How does an antibody hold a surface that is partly greasy and partly charged? The site on this target, a YCII-related domain-containing protein, mixes small alanines and larger hydrophobic side chains with acidic and basic ones. A binder has to cover the first group without stranding the charges of the second.

Target sequence: MFVISLTYKKPLADVELHLAAHIAYLDAYYAKGVFIASGRKVPRTGGVIFAKAESRAVLEAILQQDPFYIEDVVEFDVVEFVPTKAAPGLEQLIEVL

Starting antibody Fv: VH: QVQLKESGPGLVAPSQSLSITCTVSGFSLTSHAVNWVRQPPGKGLEWLGMIDGLGYTMYNSALKSRLSISKDNSKSQVFLKMNSLHTDDTARYYCARSHSFVLDYWGQGTTLTVSS VL: DIQMTQSPASLSASVGETVTITCRASGNIYDDLAWYQQKQGKSPQLLVYYADNLADGVPSRFSGSGSGTQYSLKINSLQPEDFGSYYCQHYAEYPYTFGGGTKLEIK

Predicted complex (target, then binder):
Amino acid sequence: MFVISLTYKKPLADVELHLAAHIAYLDAYYAKGVFIASGRKVPRTGGVIFAKAESRAVLEAILQQDPFYIEDVVEFDVVEFVPTKAAPGLEQLIEVL
Amino acid sequence: QVQLKESGPGLVAPSQSLSITCTVSGFSLTSHAVNWVRQPPGKGLEWLGMIDGLGYTMYNSALKSRLSISKDNSKSQVFLKMNSLHTDDTARYYCARSHSFVLDYWGQGTTLTVSS
Amino acid sequence: DIQMTQSPASLSASVGETVTITCRASGNIYDDLAWYQQKQGKSPQLLVYYADNLADGVPSRFSGSGSGTQYSLKINSLQPEDFGSYYCQHYAEYPYTFGGGTKLEIK
């Protein structure tokens, strides 16, 4: 399982220009079951994505399709972890695919 | 100089469709989003939707089924279409440029009256 | 969707007074809040962005404040040109909704 930190490299005007395309990209990978949750950082310096993928290499190929990445709006930082505990009702986060 | 100007039919019958045009100058429609906002007589502002520089649209959730926003980059024009009009759609309609998510330049608005 | 509740709906004040207008969001908007002024018969104009930054050309008697779900616009030493309507708008997530407005009238 992965946590992806996105950090803005460009002003909010450039973020605004690509935000709707980025949302459409996120929706596509939510529908495929790759993205689990996402949100924006506090303060507004970027975003965070939680994801499941077969490997880091598969995930990085998916991240390179993000309009924010293509337009050099963000930097990614990817952390892989093994989920061993989850809150009641979220046990699927522990399941191995 | 950044300018936006709305033009529309003024008066439309109920159940008909509306088209309002926003003509812009002083910026490219590929570099900035344009938003639509309406104001019923004596009432507040209501955000209708937007089209960004790439052509992606977002809409007011309550009006989404009746709204369509499109543009022609080469003519510097943004279009608002609204179907199935009723008297509650009577308002002044504004287009506005967004820069870093805020509406920094507004048109003068055009009045639409929906009446039999 | 995040809803904005603005208060008061109307306010009467004299030139030279200080007034405060408030907006409450139904969820955290993380300072993604703008204030607009609309003079009678005119288009809205941007006053404040990101909760507390003045737009270019806006007099320093205007100030924005707040965080989380509660935000305020303060106008010190009211001038005749300050009378009109004021609206907050959030831009935290689509749709970007407005508050109901505050009509500021001369007493």
């Amino acid at each position: 399982m992965f946590v992806i930190s996105l950090t803005y490299k460009k002003p909010l005007a450039d973020v605004e220009l690509h935000l709707a395309a980025h949302i459409a990209y996120l929706d596509a990978y939510y529908a495929k079951g790759v993205f689990i949750a996402s949100g924006r950082k506090v303060p507004r310096t970027g975003g965070v994505i939680f994801a499941k993928a077969e490997s880091r290499a598969v995930l990085e190929a998916i991240l390179q399709q993000d309009p924010f990445y293509i337009e050099d709006v963000v930097e990614f930082d990817v952390v892989e972890f093994v989920p061993t505990k989850a809150a009641p009702g979220l046990e699927q986060l522990i399941e191995v695919l | 100089q950044v300018q936006l100007k709305e033009s529309g039919p003024g008066l439309v019958a109920p159940s008909q469709s509306l088209s309002i045009t926003c003509t812009v100058s002083g910026f490219s429609l590929t570099s900035h989003a344009v938003n639509w906002v309406r104001q019923p007589p004596g009432k507040g502002l209501e955000w209708l939707g937007m089209i960004d520089g790439l052509g992606y649209t977002m809409y007011n959730s309550a009006l989404k089924s009746r709204l369509s926003i499109s543009k022609d980059n080469s003519k510097s024009q943004v279009f608002l279409k609204m179907n199935s009009l009723h008297t509650d759609d009577t308002a002044r309609y504004y287009c506005a440029r967004s820069h870093s998510f805020v509406l920094d330049y507004w048109g003068q608005g055009t009045t639409l009256t929906v009446s039999s | 969707d995040i809803q904005m509740t603005q208060s008061p709906a109307s306010l009467s004040a004299s030139v030279g007074e200080t007034v405060t207008i408030t907006c409450r969001a139904s969820g955290n908007i993380y300072d993604d809040l703008a204030w607009y002024q609309q003079k009678q018969g005119k288009s809205p104009q941007l006053l404040v962005y990101y909760a507390d930054n003045l737009a270019d050309g806006v007099p320093s008697r205007f100030s924005g404040s707040g965080s989380g779900t509660q935000y305020s616009l303060k106008i010190n030493s009211l001038q005749p040109e300050d009378f009109g309507s004021y609206y907050c708008q959030h831009y935290a997530e689509y749709p970007y909704t407005f508050g109901g407005g505050t009509k500021l009238e001369i007493k």

Everything said here about structures and binding comes from computation, not measurement. Residues are numbered sequentially along each chain, without an antibody numbering scheme.

At the start, the heavy chain lies against the helical stretch from target Leu12 to Ala24, while light-chain Asp32 forms salt bridges with target Arg40 and Arg44. Each variant is compared with its parent, the best design so far.

## Heavy-chain 54 and 101

Problem: Would heavy-chain L54T and F101Y strengthen the predicted grip?

Solution: No, they weaken it sharply, and no reliable pose emerges. In the parent, Leu54 only grazes the target, but Phe101 nestles among target Leu12, Val15, Glu16, Leu19 and Arg44. Tyrosine's hydroxyl may be hard to accommodate there, though L54T could also contribute.

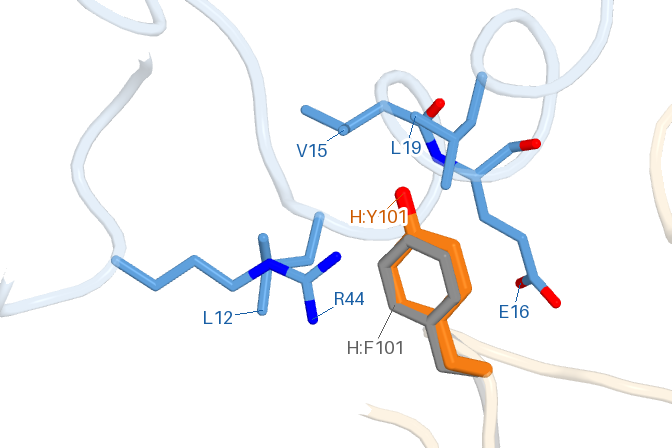
Heavy-chain F101Y overlaid on the parent's pose near target Leu12, Val15, Glu16, Leu19 and Arg44, with the old side chain gray, the new one orange and target residues blue. These views use one predicted model apiece and draw its polar contacts as dashes; the discussion ignores those that don't recur across predictions.

## Heavy-chain 52 and 98

Problem: What would you expect from heavy-chain D52G and S98D?

Solution: Expect much weaker binding, with no dependable placement. The parent's Ser98 hydrogen-bonds to target Glu16, so aspartate would probably set acid against acid. D52G also removes a slight contact with target Leu17 and Ala20.

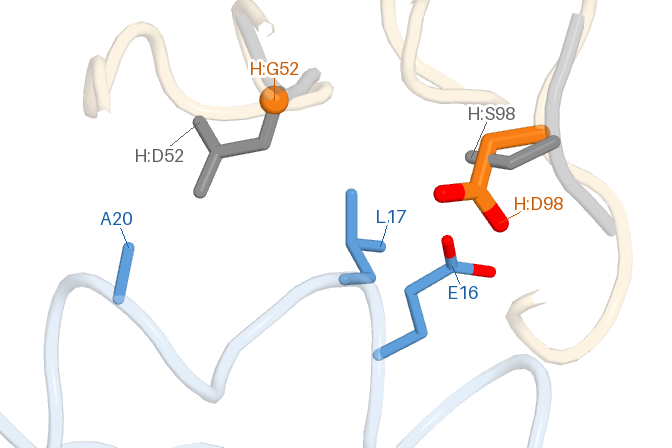
Heavy-chain S98D and D52G overlaid on the parent's pose beside target Glu16, Leu17 and Ala20.

## Heavy-chain 56 and light-chain 91

Problem: Are heavy-chain Y56W and light-chain Y91S a predicted gain or loss?

Solution: Seemingly a gain, and this variant becomes the parent. Trp56 covers target Ala20, Ala21 and Ala24, as tyrosine did; their small side chains leave room for a flat ring. Ser91 still brushes target Arg44 but no longer Arg40. These contacts do not explain the improvement.

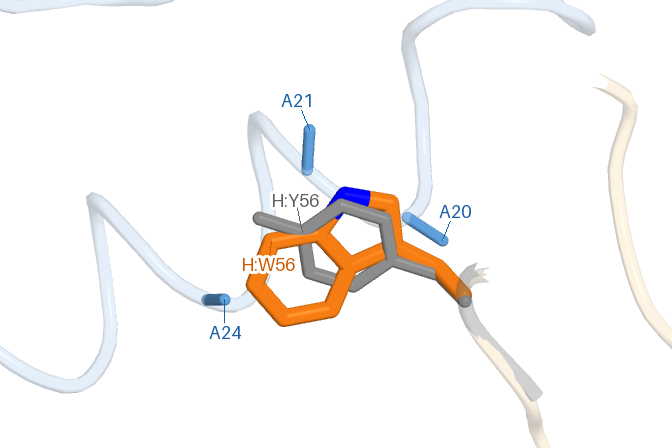
Heavy-chain Y56W over target Ala20, Ala21 and Ala24.

## Heavy-chain 53 and 58

Problem: After heavy-chain G53M and M58A, how well is the antibody expected to bind?

Solution: Probably far less well, and its pose becomes uncertain. Gly53 only skimmed target Leu17, whereas Met58 rested on target Ala20 and Ile23. Alanine likely leaves that hydrophobic patch uncovered, but the two mutations cannot be judged separately.

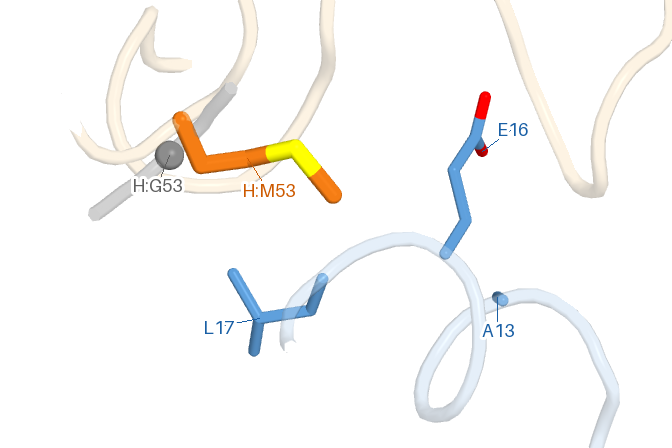
Heavy-chain G53M near target Ala13, Glu16 and Leu17.

## Heavy-chain 98 and light-chain 30

Problem: Would heavy-chain S98N and light-chain Y30I tighten the modelled hold?

Solution: No, it is far weaker, with no convincing pose. Asparagine can donate a hydrogen bond, but may be too long to copy Ser98's bond to target Glu16. Isoleucine may likewise fail to reproduce Tyr30's contact with target Val42.

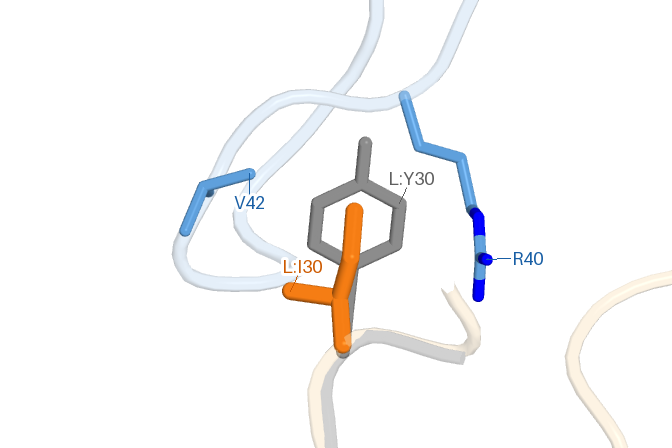
Light-chain Y30I beside target Arg40 and Val42.

## Heavy-chain 56 and light-chain 50

Problem: What should we expect of heavy-chain W56I and light-chain Y50S?

Solution: Expect much weaker binding. Ile56 keeps target Ala20 and Ala21 but misses Ala24, and Ser50 gives up tyrosine's packing against target Leu12. Losing both rings plausibly leaves too little hydrophobic surface covered.

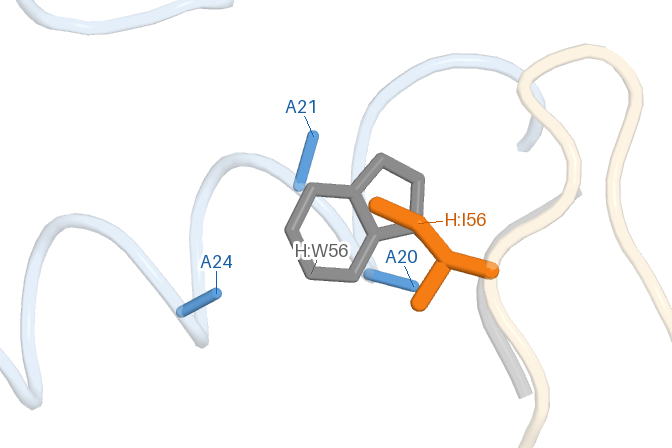
Heavy-chain W56I over target Ala20, Ala21 and Ala24.

## Light-chain 50 and 91

Problem: Do light-chain Y50K and S91G come out as a computed gain or loss?

Solution: Seemingly a large loss. Gly91 gains a backbone hydrogen bond to target Arg44, but Lys50 puts a positive charge near that same arginine. Target Leu12 also loses its packing with light-chain Tyr50 and heavy-chain Ser100. Repulsion and lost packing probably outweigh the new bond.

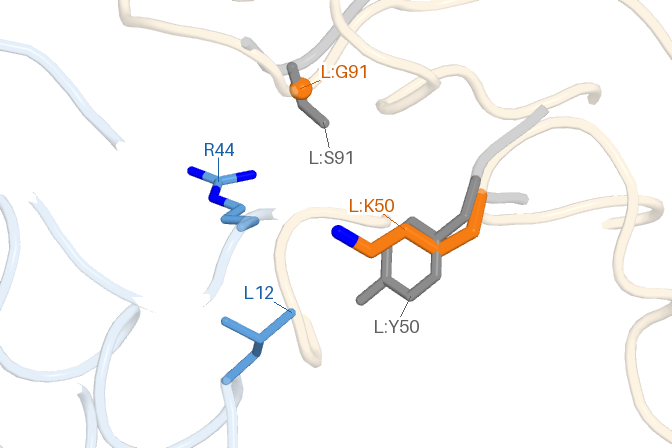
Light-chain Y50K and S91G with target Leu12 and Arg44.

## Heavy-chain 33 and 53

Problem: After heavy-chain A33V and G53R, how does predicted binding compare?

Solution: It is probably better, and both mutations carry forward. Val33 reaches target Glu16 and Leu17, where alanine made no lasting contact. Arg53 lies against Leu17, which glycine only grazed, while hydrogen-bonding to target His18 and forming a salt bridge with Glu71. Arginine suits this spot chemically, offering a greasy stem and a charged tip, though Val33 may share the credit.

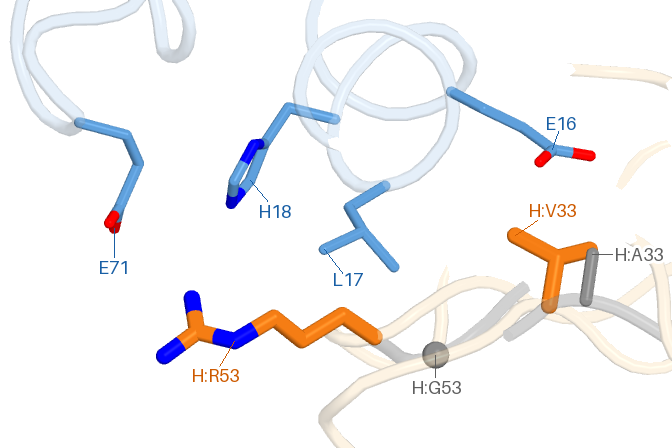
Heavy-chain G53R and A33V with target Glu16, Leu17, His18 and Glu71.

## Heavy-chain 32 and light-chain 92

Problem: Would heavy-chain H32Y and light-chain A92S improve the predicted grip?

Solution: No, it stays roughly where it was, and the parent is kept. Tyr32 only brushes target Leu17, as histidine did. Ser92 turns a faint contact with target Arg40 into a backbone hydrogen bond, and heavy-chain His99 now meets target Ala13, but these additions bring no clear benefit.

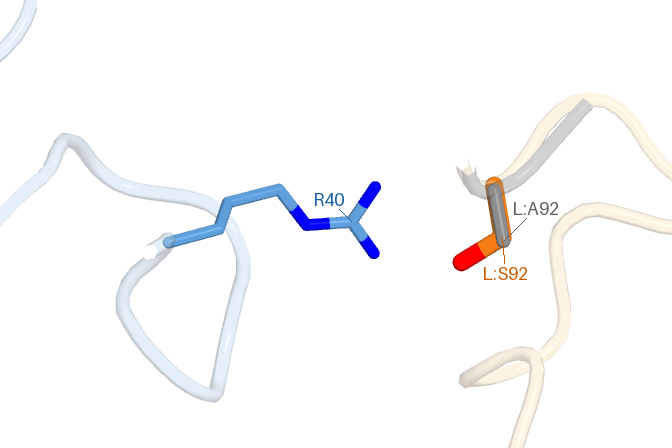
Light-chain A92S beside target Arg40.

## Heavy-chain 52 and 53

Problem: What would you expect if heavy-chain D52S and R53G were applied?

Solution: Expect far weaker binding. Glycine forfeits arginine's bonds to target His18 and Glu71 and hardly reaches Leu17. Asp52's light contacts along the helix shrink to Leu17 alone, and heavy-chain Val33 loses its packing on that leucine. The loop seems to lose support on several sides.

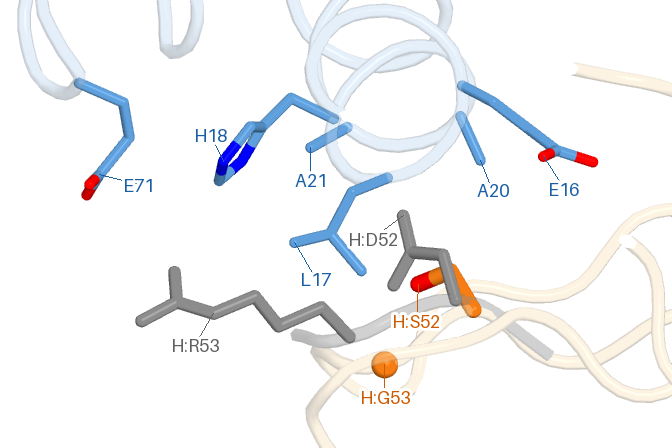
Heavy-chain D52S and R53G near target Leu17, His18, Ala20, Ala21 and Glu71.

## Heavy-chain 53 and light-chain 92

Problem: Are heavy-chain R53G and light-chain A92D a modelled gain or loss?

Solution: Seemingly a loss. Asp92 adds a salt bridge and a backbone hydrogen bond with target Arg40. However, Arg53's contacts vanish, as does the packing of heavy-chain Val33 on target Leu17 and heavy-chain Leu54 on target His18. Both variants that remove Arg53 fall behind, suggesting that it also steadies its neighbours.

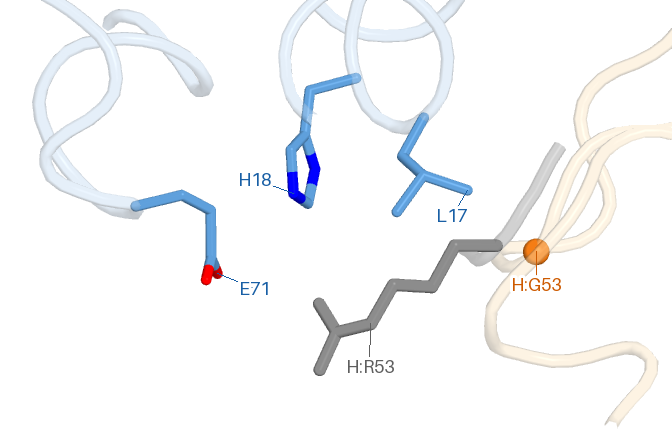
Heavy-chain R53G with target Leu17, His18 and Glu71.

## Heavy-chain 100 and light-chain 94

Problem: After heavy-chain S100Q and light-chain Y94E, what happens to predicted binding?

Solution: It is probably much worse, and no trustworthy pose remains. Ser100 sat against target Leu12 and hydrogen-bonded to the backbone of Ala13, a close fit that glutamine may overfill. Tyr94 covered target Leu19 and Ile23, unlikely partners for a charged glutamate.

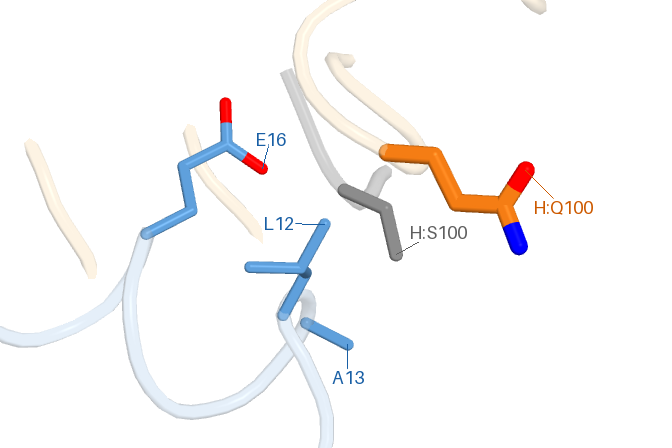
Heavy-chain S100Q overlaid on the parent's pose beside target Leu12, Ala13 and Glu16.

## Heavy-chain 56 and 102

Problem: Would heavy-chain W56Y and V102I strengthen the computed grip?

Solution: Yes, and this variant becomes the parent. Tyr56 covers the same target alanines as tryptophan, and neither valine nor isoleucine at 102 holds a steady target contact. Heavy-chain Asp52 now packs against target Ala20, hinting at a small repositioning, but the cause is unclear. Each ring at 56 has now featured in a gain, so either seems acceptable.

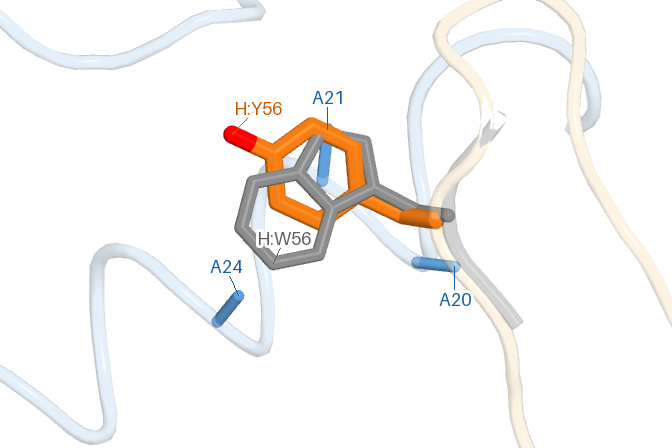
Heavy-chain W56Y over target Ala20, Ala21 and Ala24.

## Heavy-chain 100 and light-chain 30

Problem: What would you expect with heavy-chain S100F and light-chain Y30W?

Solution: Expect much weaker binding. Phe100 packs against target Leu12 and Ala13 and keeps its backbone bond to Glu16, but loses serine's hydrogen bond to Ala13. Trp30 touches target Arg40 as well as Val42. The extra bulk may crowd the interface, or simply fail to repay the lost bond.

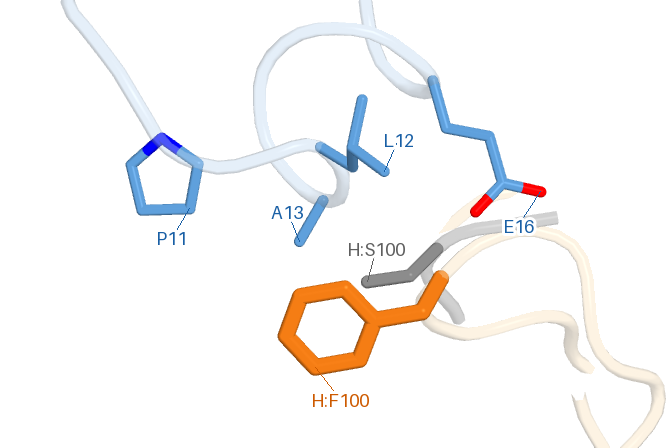
Heavy-chain S100F beside target Pro11, Leu12, Ala13 and Glu16.

## Heavy-chain 101 and light-chain 30

Problem: Are heavy-chain F101Y and light-chain Y30R a predicted gain or loss?

Solution: Seemingly a large loss, with no settled pose. Tyrosine again brings a hydroxyl to Phe101's largely hydrophobic niche. Arginine replaces the ring on target Val42 and adds positive charge near an already basic patch. Either could be responsible.

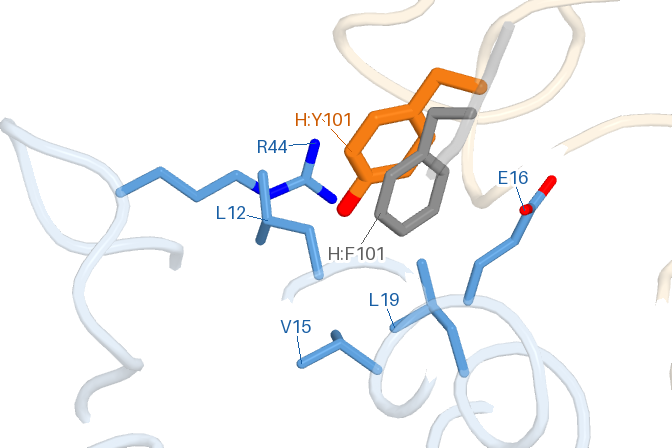
Heavy-chain F101Y overlaid on the parent's pose among target Leu12, Val15, Glu16, Leu19 and Arg44.

## What this target wants

The best design carries heavy-chain A33V, G53R and V102I and light-chain Y91S, with heavy-chain 56 back at tyrosine. It is predicted to bind far better than the start, through a confidently modelled interface.

Its sequence: VH: QVQLKESGPGLVAPSQSLSITCTVSGFSLTSHVVNWVRQPPGKGLEWLGMIDRLGYTMYNSALKSRLSISKDNSKSQVFLKMNSLHTDDTARYYCARSHSFILDYWGQGTTLTVSS VL: DIQMTQSPASLSASVGETVTITCRASGNIYDDLAWYQQKQGKSPQLLVYYADNLADGVPSRFSGSGSGTQYSLKINSLQPEDFGSYYCQHSAEYPYTFGGGTKLEIK

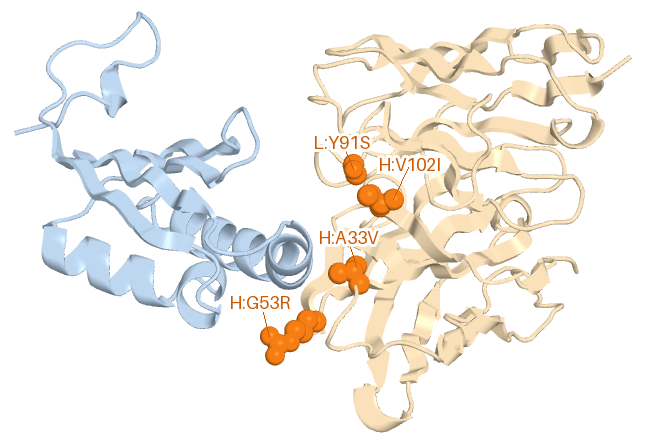
The final complex, with the target pale blue, the binder pale orange and side chains that differ from the start as orange spheres.

Because mutations came in pairs, preferences at single positions remain inferences. On the heavy chain, the predictions favor Phe101 in the niche by target Leu12, Val15 and Leu19, with small hydrogen-bonding serines at 98 and 100 facing target Glu16 and Ala13. They favor Val33 and Arg53 around target Leu17, the arginine reaching His18 and Glu71, with Asp52 alongside. An aromatic ring at 56 covers the target's alanines, and Met58 reaches Ile23.

On the light chain, they favor keeping tyrosines at 30, 50 and 94 by the target's hydrophobic side chains, and Asp32, never varied, opposite target Arg40 and Arg44.

They argue against an acid facing target Glu16, positive charge near those arginines, larger side chains at heavy-chain 98, 100 or 101, and trading hydrophobic cover for small or charged residues.